# Mutating a minibinder against a GGDEF domain-containing protein

The target is a GGDEF domain-containing protein from Rossellomorea.

Target sequence: MKEKVDRELVILANQDDLTGVLNRRAFTRSAEEFVRHNEKGMQHSFLLFDVDHFKQINDTYGHLAGDQVLQDMSTTIQGQLTDKDLFGRYGGDEFAILLVDKGIEASNRFTEQLISSLHSTKSTVPYQVSIGITTFETSTLEELYACCDEALYEAKKAGRNQFKRW

Starting binder: SPRRRWSARVLRLQEAFRDREASDFSDPEEREAFLAFLERLRGRPPEDFFALHDAFRMKGPEGFREFRRAFDAAE

Predicted starting complex, target first:
């Protein structure tokens, strides 16, 4: 009984209610801890992404449909992550991933597969994402976010439904 | 403490941020203030730029106004 209550309190403090991924606070803390303490010699990748035209999806199909899109996307992506990766929701339709031990080529392949898998989901509302990526050995979370935010902007400017690297 | 240096990568990042966000200011005087503030941050550690970037991401131009006010008060 007490163990179930303690687990539910941890879930409420660390998880996004809609999608079950890490909430912003928990993702930020875990990612900052990883970046501060990771060993040199391994490459990792940071991804920042959002759902293309998400406001339009909500306006056209209603907010329940938008919520279902976020849930479908999150479930599909979680199935492609390892237990060492971090996946969180910053808010609205903005999400982040820290891919442990994936350099440039590995993260490109991961991201290509991710975009492809979202095209083939059984969601009743079709959707696409745009993604900003950077690869690092040593950095800060603030730098990683800024790099990926600029790359995400460039992906949208280039026509959406793609990724760009910074 | 020795001043931290801006790497070529971080300089390009600030320039991209400048070009992206300056175009969103409708008021030319505020746009000029924003541009001047970014130049001022080049004399500071790059961590100050990253903090501004985060504030702007969260609140847009209002994030800049709040950040600048706090930054000026701390001087």
């Amino acid at each position: 009984m007490k163990e179930k209550v303690d687990r539910e309190l941890v879930i409420l403090a660390n998880q996004d209610d809609l999608t079950g991924v890490l909430n912003r606070r928990a993702f930020t803390r875990s990612a900052e801890e990883f970046v501060r303490h990771n060993e040199k010699g391994m490459q990792h990748s940071f991804l920042l992404f959002d759902v293309d035209h998400f406001k339009q999806i909500n306006d056209t199909y209603g907010h329940l449909a938008g919520d279902q899109v976020l849930q479908d996307m999150s479930t599909t992506i979680q199935g492609q992550l390892t237990d060492k990766d971090l996946f969180g929701r910053y808010g609205g339709d903005e999400f982040a991933i820290l891919l442990v031990d994936k350099g440039i080529e590995a993260s490109n392949r991961f991201t290509e597969q991710l975009i492809s898998s979202l095209h083939s989901t059984k969601s009743t509302v079709p959707y696409q994402v745009s993604i900003g990526i950077t690869t690092f050995e040593t950095s800060t979370l603030e730098e990683l976010y800024a790099c990926c935010d600029e790359a995400l902007y460039e992906a949208k400017k280039a026509g959406r439904n793609q990724f760009k690297r910074w | 403490s020795p001043r931290r240096r801006w790497s070529a990568r971080v300089l390009r990042l600030q320039e991209a941020f400048r070009d992206r966000e300056a175009s969103d200011f409708s008021d030319p005087e505020e746009r000029e203030a924003f541009l001047a503030f970014l130049e001022r941050l080049r004399g500071r550690p790059p961590e100050d730029f990253f903090a501004l970037h985060d504030a702007f991401r969260m609140k847009g131009p209002e994030g800049f106004r709040e950040f600048r006010r706090a930054f000026d008060a701390a001087e």

All structures and outcomes here are computed, not measured in experiments.

## 1. Ala16Trp + His53Phe

The binder's Ala16, in helix 1, rests on the target's Trp166, and its His53, in helix 3, lies against the target's Ala146 and Asp149. Predicted affinity falls below that of the parent sequence, here the starting binder. The variant has no reliable pose. Tryptophan may be too bulky for an alanine's space, but either mutation could be responsible.

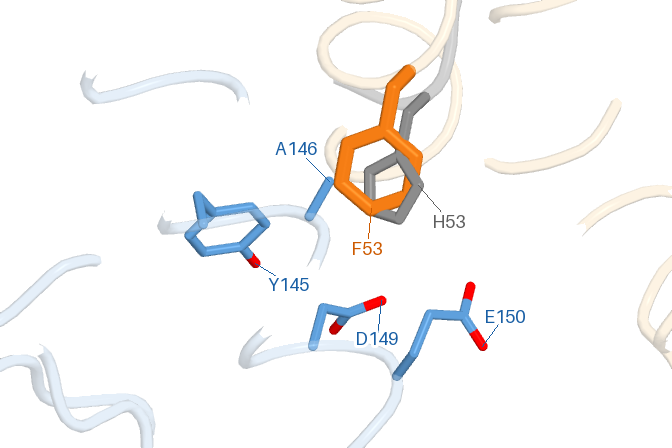
His53Phe laid onto the parent's pose near target Tyr145, Ala146, Asp149 and Glu150, with the old side chain gray, the new one orange and target residues blue. In every panel, a dashed line is a polar contact in that particular model; only those that persist from model to model count as bonds in the text.

## 2. Ala16Lys + Arg57Val

Ala16 touches the target's Trp166, while Arg57, in helix 3, packs and hydrogen-bonds with the target's Tyr145, close to the like charge of target Arg24. With both mutations introduced, modelled affinity drops. The pose is again uncertain. Valine lacks arginine's reach and hydrogen bonding, which may matter, although lysine could also be at fault.

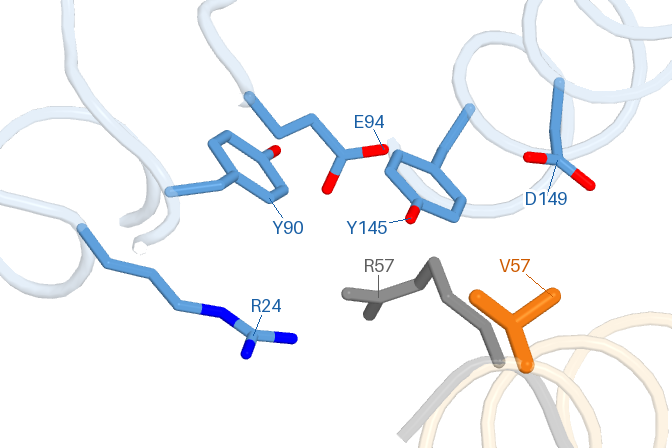
Arg57Val with target Arg24, Tyr90, Glu94, Tyr145 and Asp149.

## 3. Arg9Ile + Phe17His

In helix 1, Arg9 hydrogen-bonds to the target's Thr134, and Phe17 only grazes the target's Glu150. The target is expected to find this variant a looser partner. No dependable pose emerges. Isoleucine cannot make arginine's hydrogen bond, but its effect is not separable from histidine's.

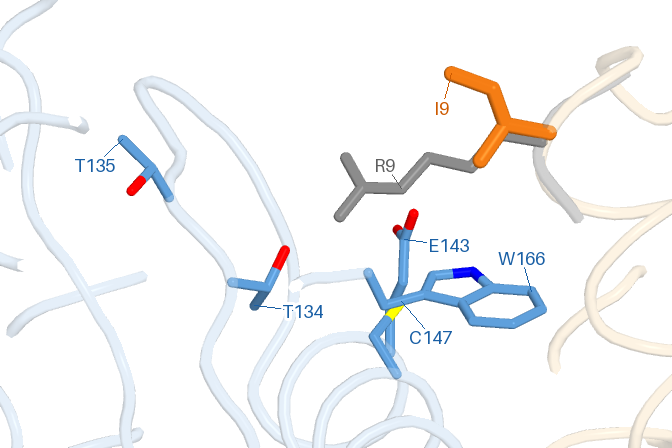
Arg9Ile laid onto the parent's pose near target Thr134, Cys147 and Trp166.

## 4. Arg9Ile + Arg20Met

Arg9 bonds to the target's Thr134. Arg20, further along helix 1, forms salt bridges with the target's Asp149 and Glu150 and leans on its Tyr153. The complex is predicted to form less readily, so the starting binder remains the parent. The model cannot place this variant with confidence. Removing positive charges that face an acidic surface is a plausible cause.

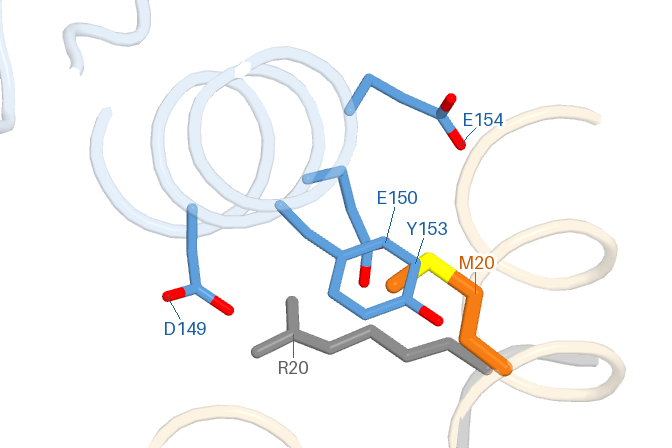
Arg20Met laid onto the parent's pose near target Asp149, Glu150 and Tyr153.

## 5. Pro2Leu + Leu52Phe

Neither Pro2, in the N-terminal loop, nor Leu52, in helix 3, touches the target consistently. The pair appears favorable to predicted binding, and this variant becomes the parent sequence. The new side chains also stay off the interface, though the binder's Arg57 now packs against the target's Asp149. The contacts do little to explain the gain, which might come from the binder's own packing.

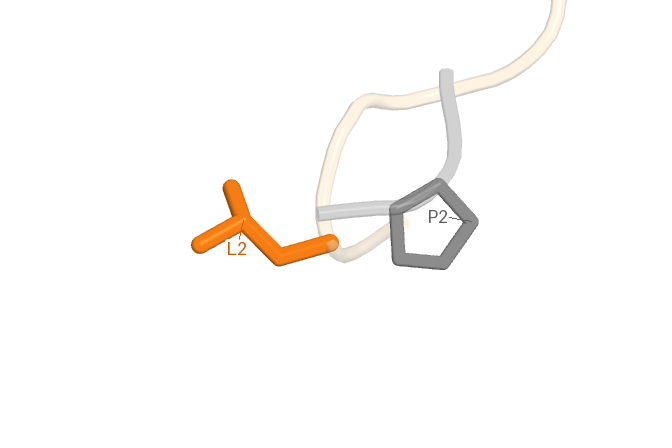
Pro2Leu, with the old binder laid onto the new pose and no target residue near enough to draw.

## 6. Asp54Phe

Asp54, in helix 3, began in a salt bridge with the target's Arg24, but in the current parent it merely brushes that residue and target Tyr145. The variant's computed binding is far better, and the mutation is carried forward. Phe54 packs against the target's Tyr90 and Tyr145. An aromatic ring probably buries this tyrosine-lined surface much better than a small, poorly paired carboxylate.

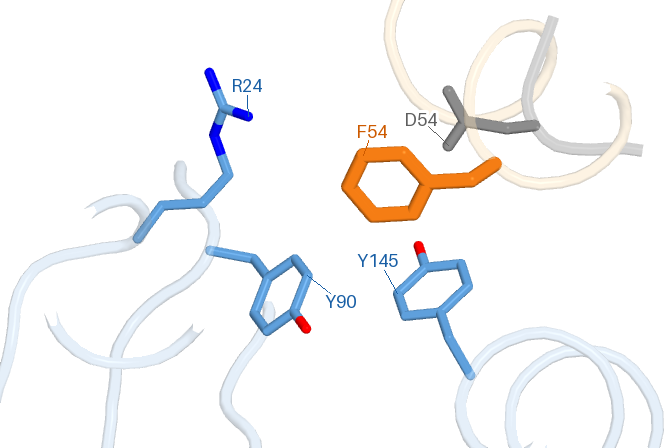
Asp54Phe with target Arg24, Tyr90 and Tyr145.

## 7. Arg20Met

Arg20 pairs with the target's Asp149 and Glu150, hydrogen-bonds to that aspartate's backbone and rests on target Tyr153. Predicted affinity after Arg20Met stands below the parent's. Methionine keeps only the packing on the target's Tyr153, so the lost polar contacts are the likely cost.

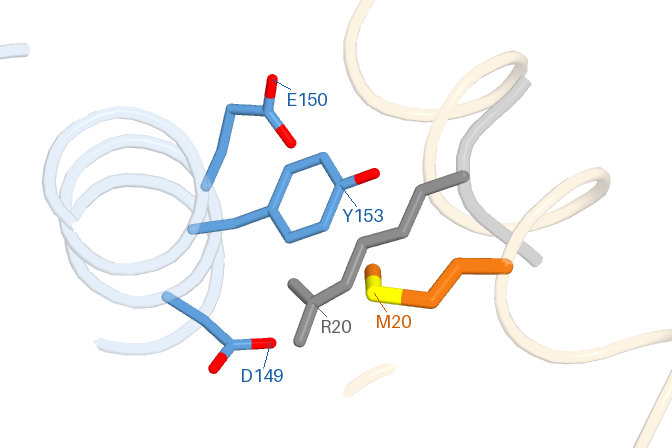
Arg20Met with target Asp149, Glu150 and Tyr153.

## 8. Leu13His + Phe54Glu

Leu13, in helix 1, nestles among the target's Ala146, Cys147, Glu150 and Trp166, while Phe54 covers the target's Tyr90 and Tyr145. With these mutations, modelled affinity falls sharply. There is no trustworthy pose to inspect. Glutamate returns negative charge to a site where a ring helped, making it a suspect, but this variant alone cannot clear histidine.

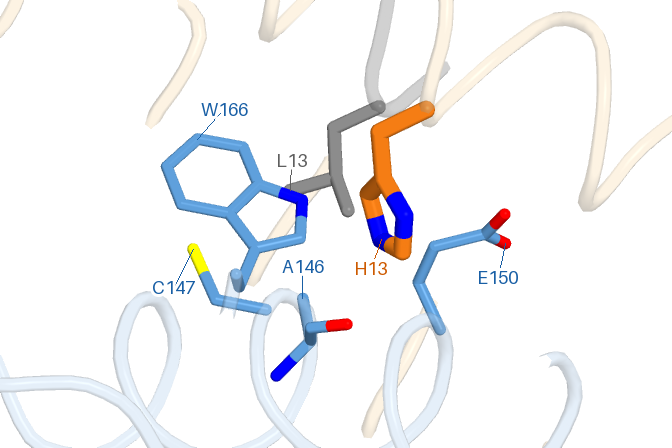
Leu13His with target Ala146, Cys147, Glu150 and Trp166.

## 9. Ser23Asp + His53Phe

Ser23, in helix 1, has no lasting target contact. His53 packs on the target's Tyr145, Ala146 and Asp149 and hydrogen-bonds to its Glu150. The target should find this a looser partner, according to the prediction. Phe53 keeps the packing without the hydrogen bond, and the binder's Phe54 leaves target Tyr90. A polar ring may suit position 53 better, although the charge added by Asp23 could contribute.

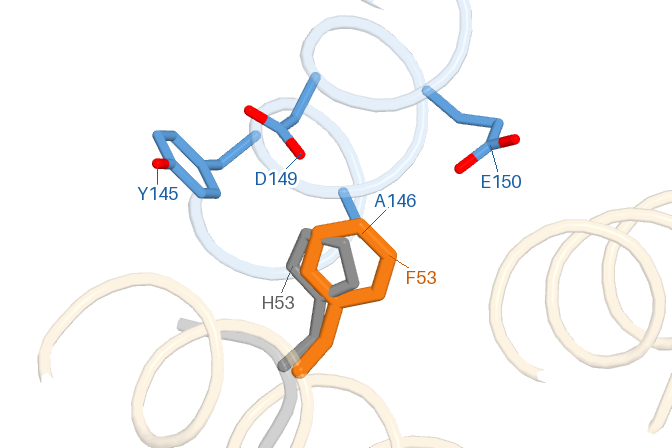
His53Phe with target Tyr145, Ala146, Asp149 and Glu150.

## 10. Arg20Leu + Arg57Lys

Arg20 bridges to the target's Asp149 and Glu150. Arg57 also pairs with target Asp149, packing against it and target Tyr145. The complex is predicted to form about as readily, and the parent is retained. Leu20 touches only the target's Tyr153, Lys57 preserves the salt bridge, and Phe54 gains contact with target Leu141. Since Arg20Met alone hurts, lysine or the added packing may be compensating, or leucine may simply fit better than methionine.

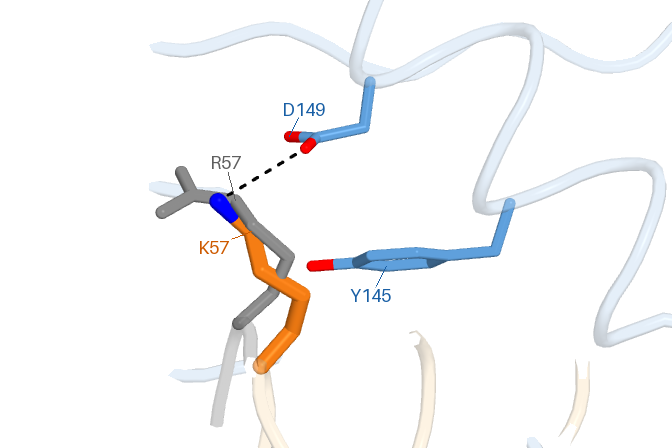
Arg57Lys with target Tyr145 and Asp149.

## 11. His53Val + Arg57Pro

Both His53 and Arg57 lie against the target's Tyr145 and Asp149, with polar bonds to target Glu150 and Asp149, respectively. This combination appears strongly unfavorable to predicted binding. Val53 still reaches the target's Tyr145 and Ala146, but Pro57 only skims target Arg24. The polar bonds vanish, and proline probably distorts helix 3 as well.

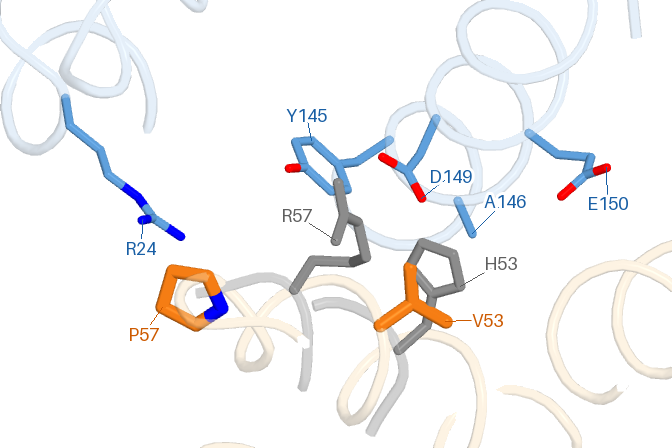
His53Val + Arg57Pro with target Arg24, Tyr145, Ala146, Asp149 and Glu150.

## 12. Leu13His

Leu13 sits against the target's Ala146, Cys147, Glu150 and Trp166. The variant's computed binding is roughly equivalent, so leucine stays. His13 packs on the target's Ala146 and Glu150 and hydrogen-bonds to its Trp166, while Arg20 loses its bridge to target Glu150. Gains and losses seem to cancel, which points to Phe54Glu as the main problem in variant 8.

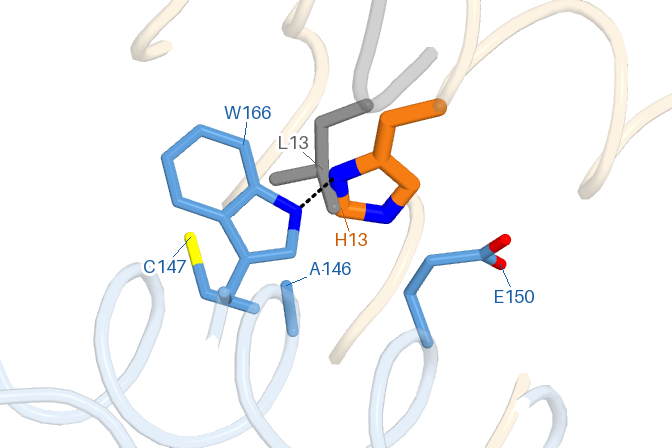
Leu13His with target Ala146, Cys147, Glu150 and Trp166.

## 13. Ala16Ser + Ala51Ser

Ala16 rests on the target's Trp166, and Ala51, in helix 3, is just within reach of target Glu142. Predicted affinity stands above the parent's, and both serines are carried forward. Ser16 hydrogen-bonds to the target's Glu150, while Ser51 remains peripheral. Phe54 adds packing on target Thr28 and Leu141, and Arg9's hydrogen bond moves from the backbone of target Trp166 to that of Arg165. A small hydroxyl beside an acid is an appealing explanation, but neither serine is tested alone.

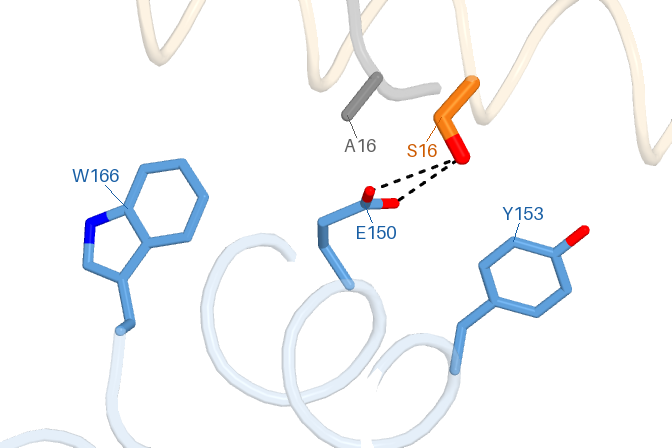
Ala16Ser with target Glu150, Tyr153 and Trp166.

## 14. Leu13Tyr

Leu13 still occupies the patch formed by the target's Ala146, Cys147, Glu150 and Trp166. With tyrosine introduced, modelled affinity declines. Tyr13 lies against the target's Asp149 and Glu150, hydrogen-bonding to the former. Arg9 gains a salt bridge to target Glu150, but Ser16 loses its hydrogen bond and Arg20 its salt bridges. The site tolerates histidine, so tyrosine's greater size likely displaces these neighbors.

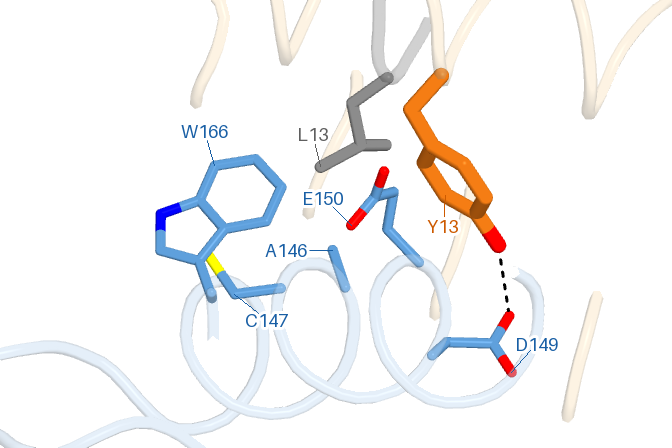
Leu13Tyr with target Ala146, Cys147, Asp149, Glu150 and Trp166.

## 15. Arg9Tyr

Arg9 hydrogen-bonds to the backbone of the target's Arg165 and lies along its Trp166. The target is expected to find this variant a much looser partner. Tyr9 keeps the tryptophan contact but loses the bond. Further away, Phe54 leaves target Thr28 and Leu141, and the binder's Met58 loses a backbone hydrogen bond to target Arg24. Arginine may therefore help position the whole binder.

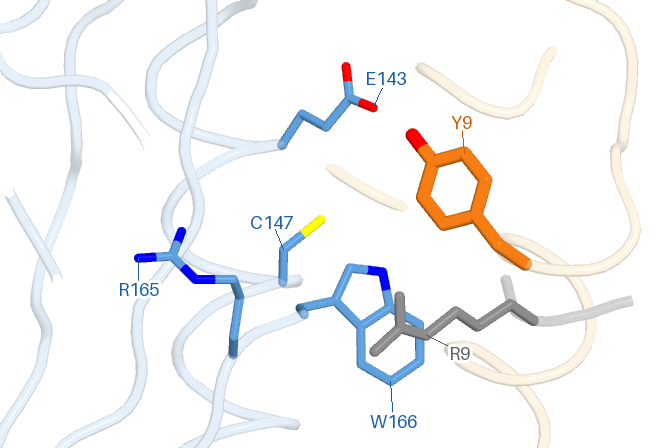
Arg9Tyr with target Glu143, Cys147, Arg165 and Trp166.

## 16. Arg9Tyr + Val10Ile

Arg9 holds the backbone of the target's Arg165 and packs on its Trp166, which the binder's Val10 only grazes. The complex is predicted to form far less readily, and the parent stands. Tyr9 touches the target's Cys147 and Trp166, while Ile10 makes no stable contact. Phe54 again loses target Thr28 and Leu141, and His53 loses its hydrogen bond, in this parent to target Asp149. Isoleucine evidently fails to rescue Arg9Tyr.

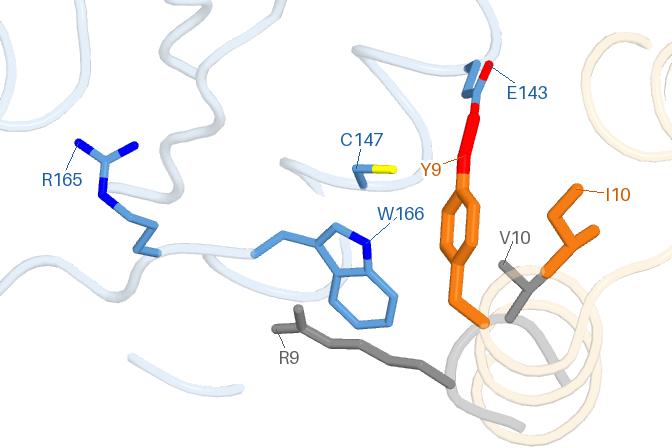
Arg9Tyr + Val10Ile with target Glu143, Cys147, Arg165 and Trp166.

## What the predictions favor

The best design is variant 13, carrying Pro2Leu + Ala16Ser + Ala51Ser + Leu52Phe + Asp54Phe. It has a confidently modelled interface and is predicted to bind far better than the starting binder.

Final binder: SLRRRWSARVLRLQESFRDREASDFSDPEEREAFLAFLERLRGRPPEDFFSFHFAFRMKGPEGFREFRRAFDAAE

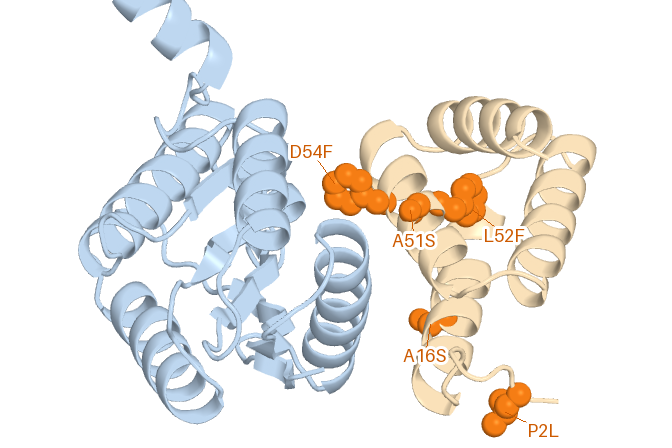
The final complex, with the target pale blue, the binder pale orange and side chains that differ from the start as orange spheres.

The predictions favor a binder that covers the target's hydrophobic patches while offering positive charges and hydrogen-bond donors to its Asp149 and Glu150. The clearest gain is phenylalanine at binder position 54, finally seated against target Thr28, Leu141, Glu142 and Tyr145. The binder's Phe50 and Met58 flank it, though neither is tested. Position 13 suits a medium-sized side chain, leucine or histidine, beside target Trp166.

Among the binder's polar positions, the models favor arginine at 9 for the target's C-terminal backbone and at 20 for its acids, although leucine at 20 is tolerated alongside Lys57. Evidence from paired mutations supports serine at 16, histidine at 53 and a long, positive side chain at 57.

Avoid acids at binder position 54, tyrosine at 9 or 13, and methionine at 20. Large residues at 16 and valine or proline at 57 also look risky, though each appears only with a second mutation.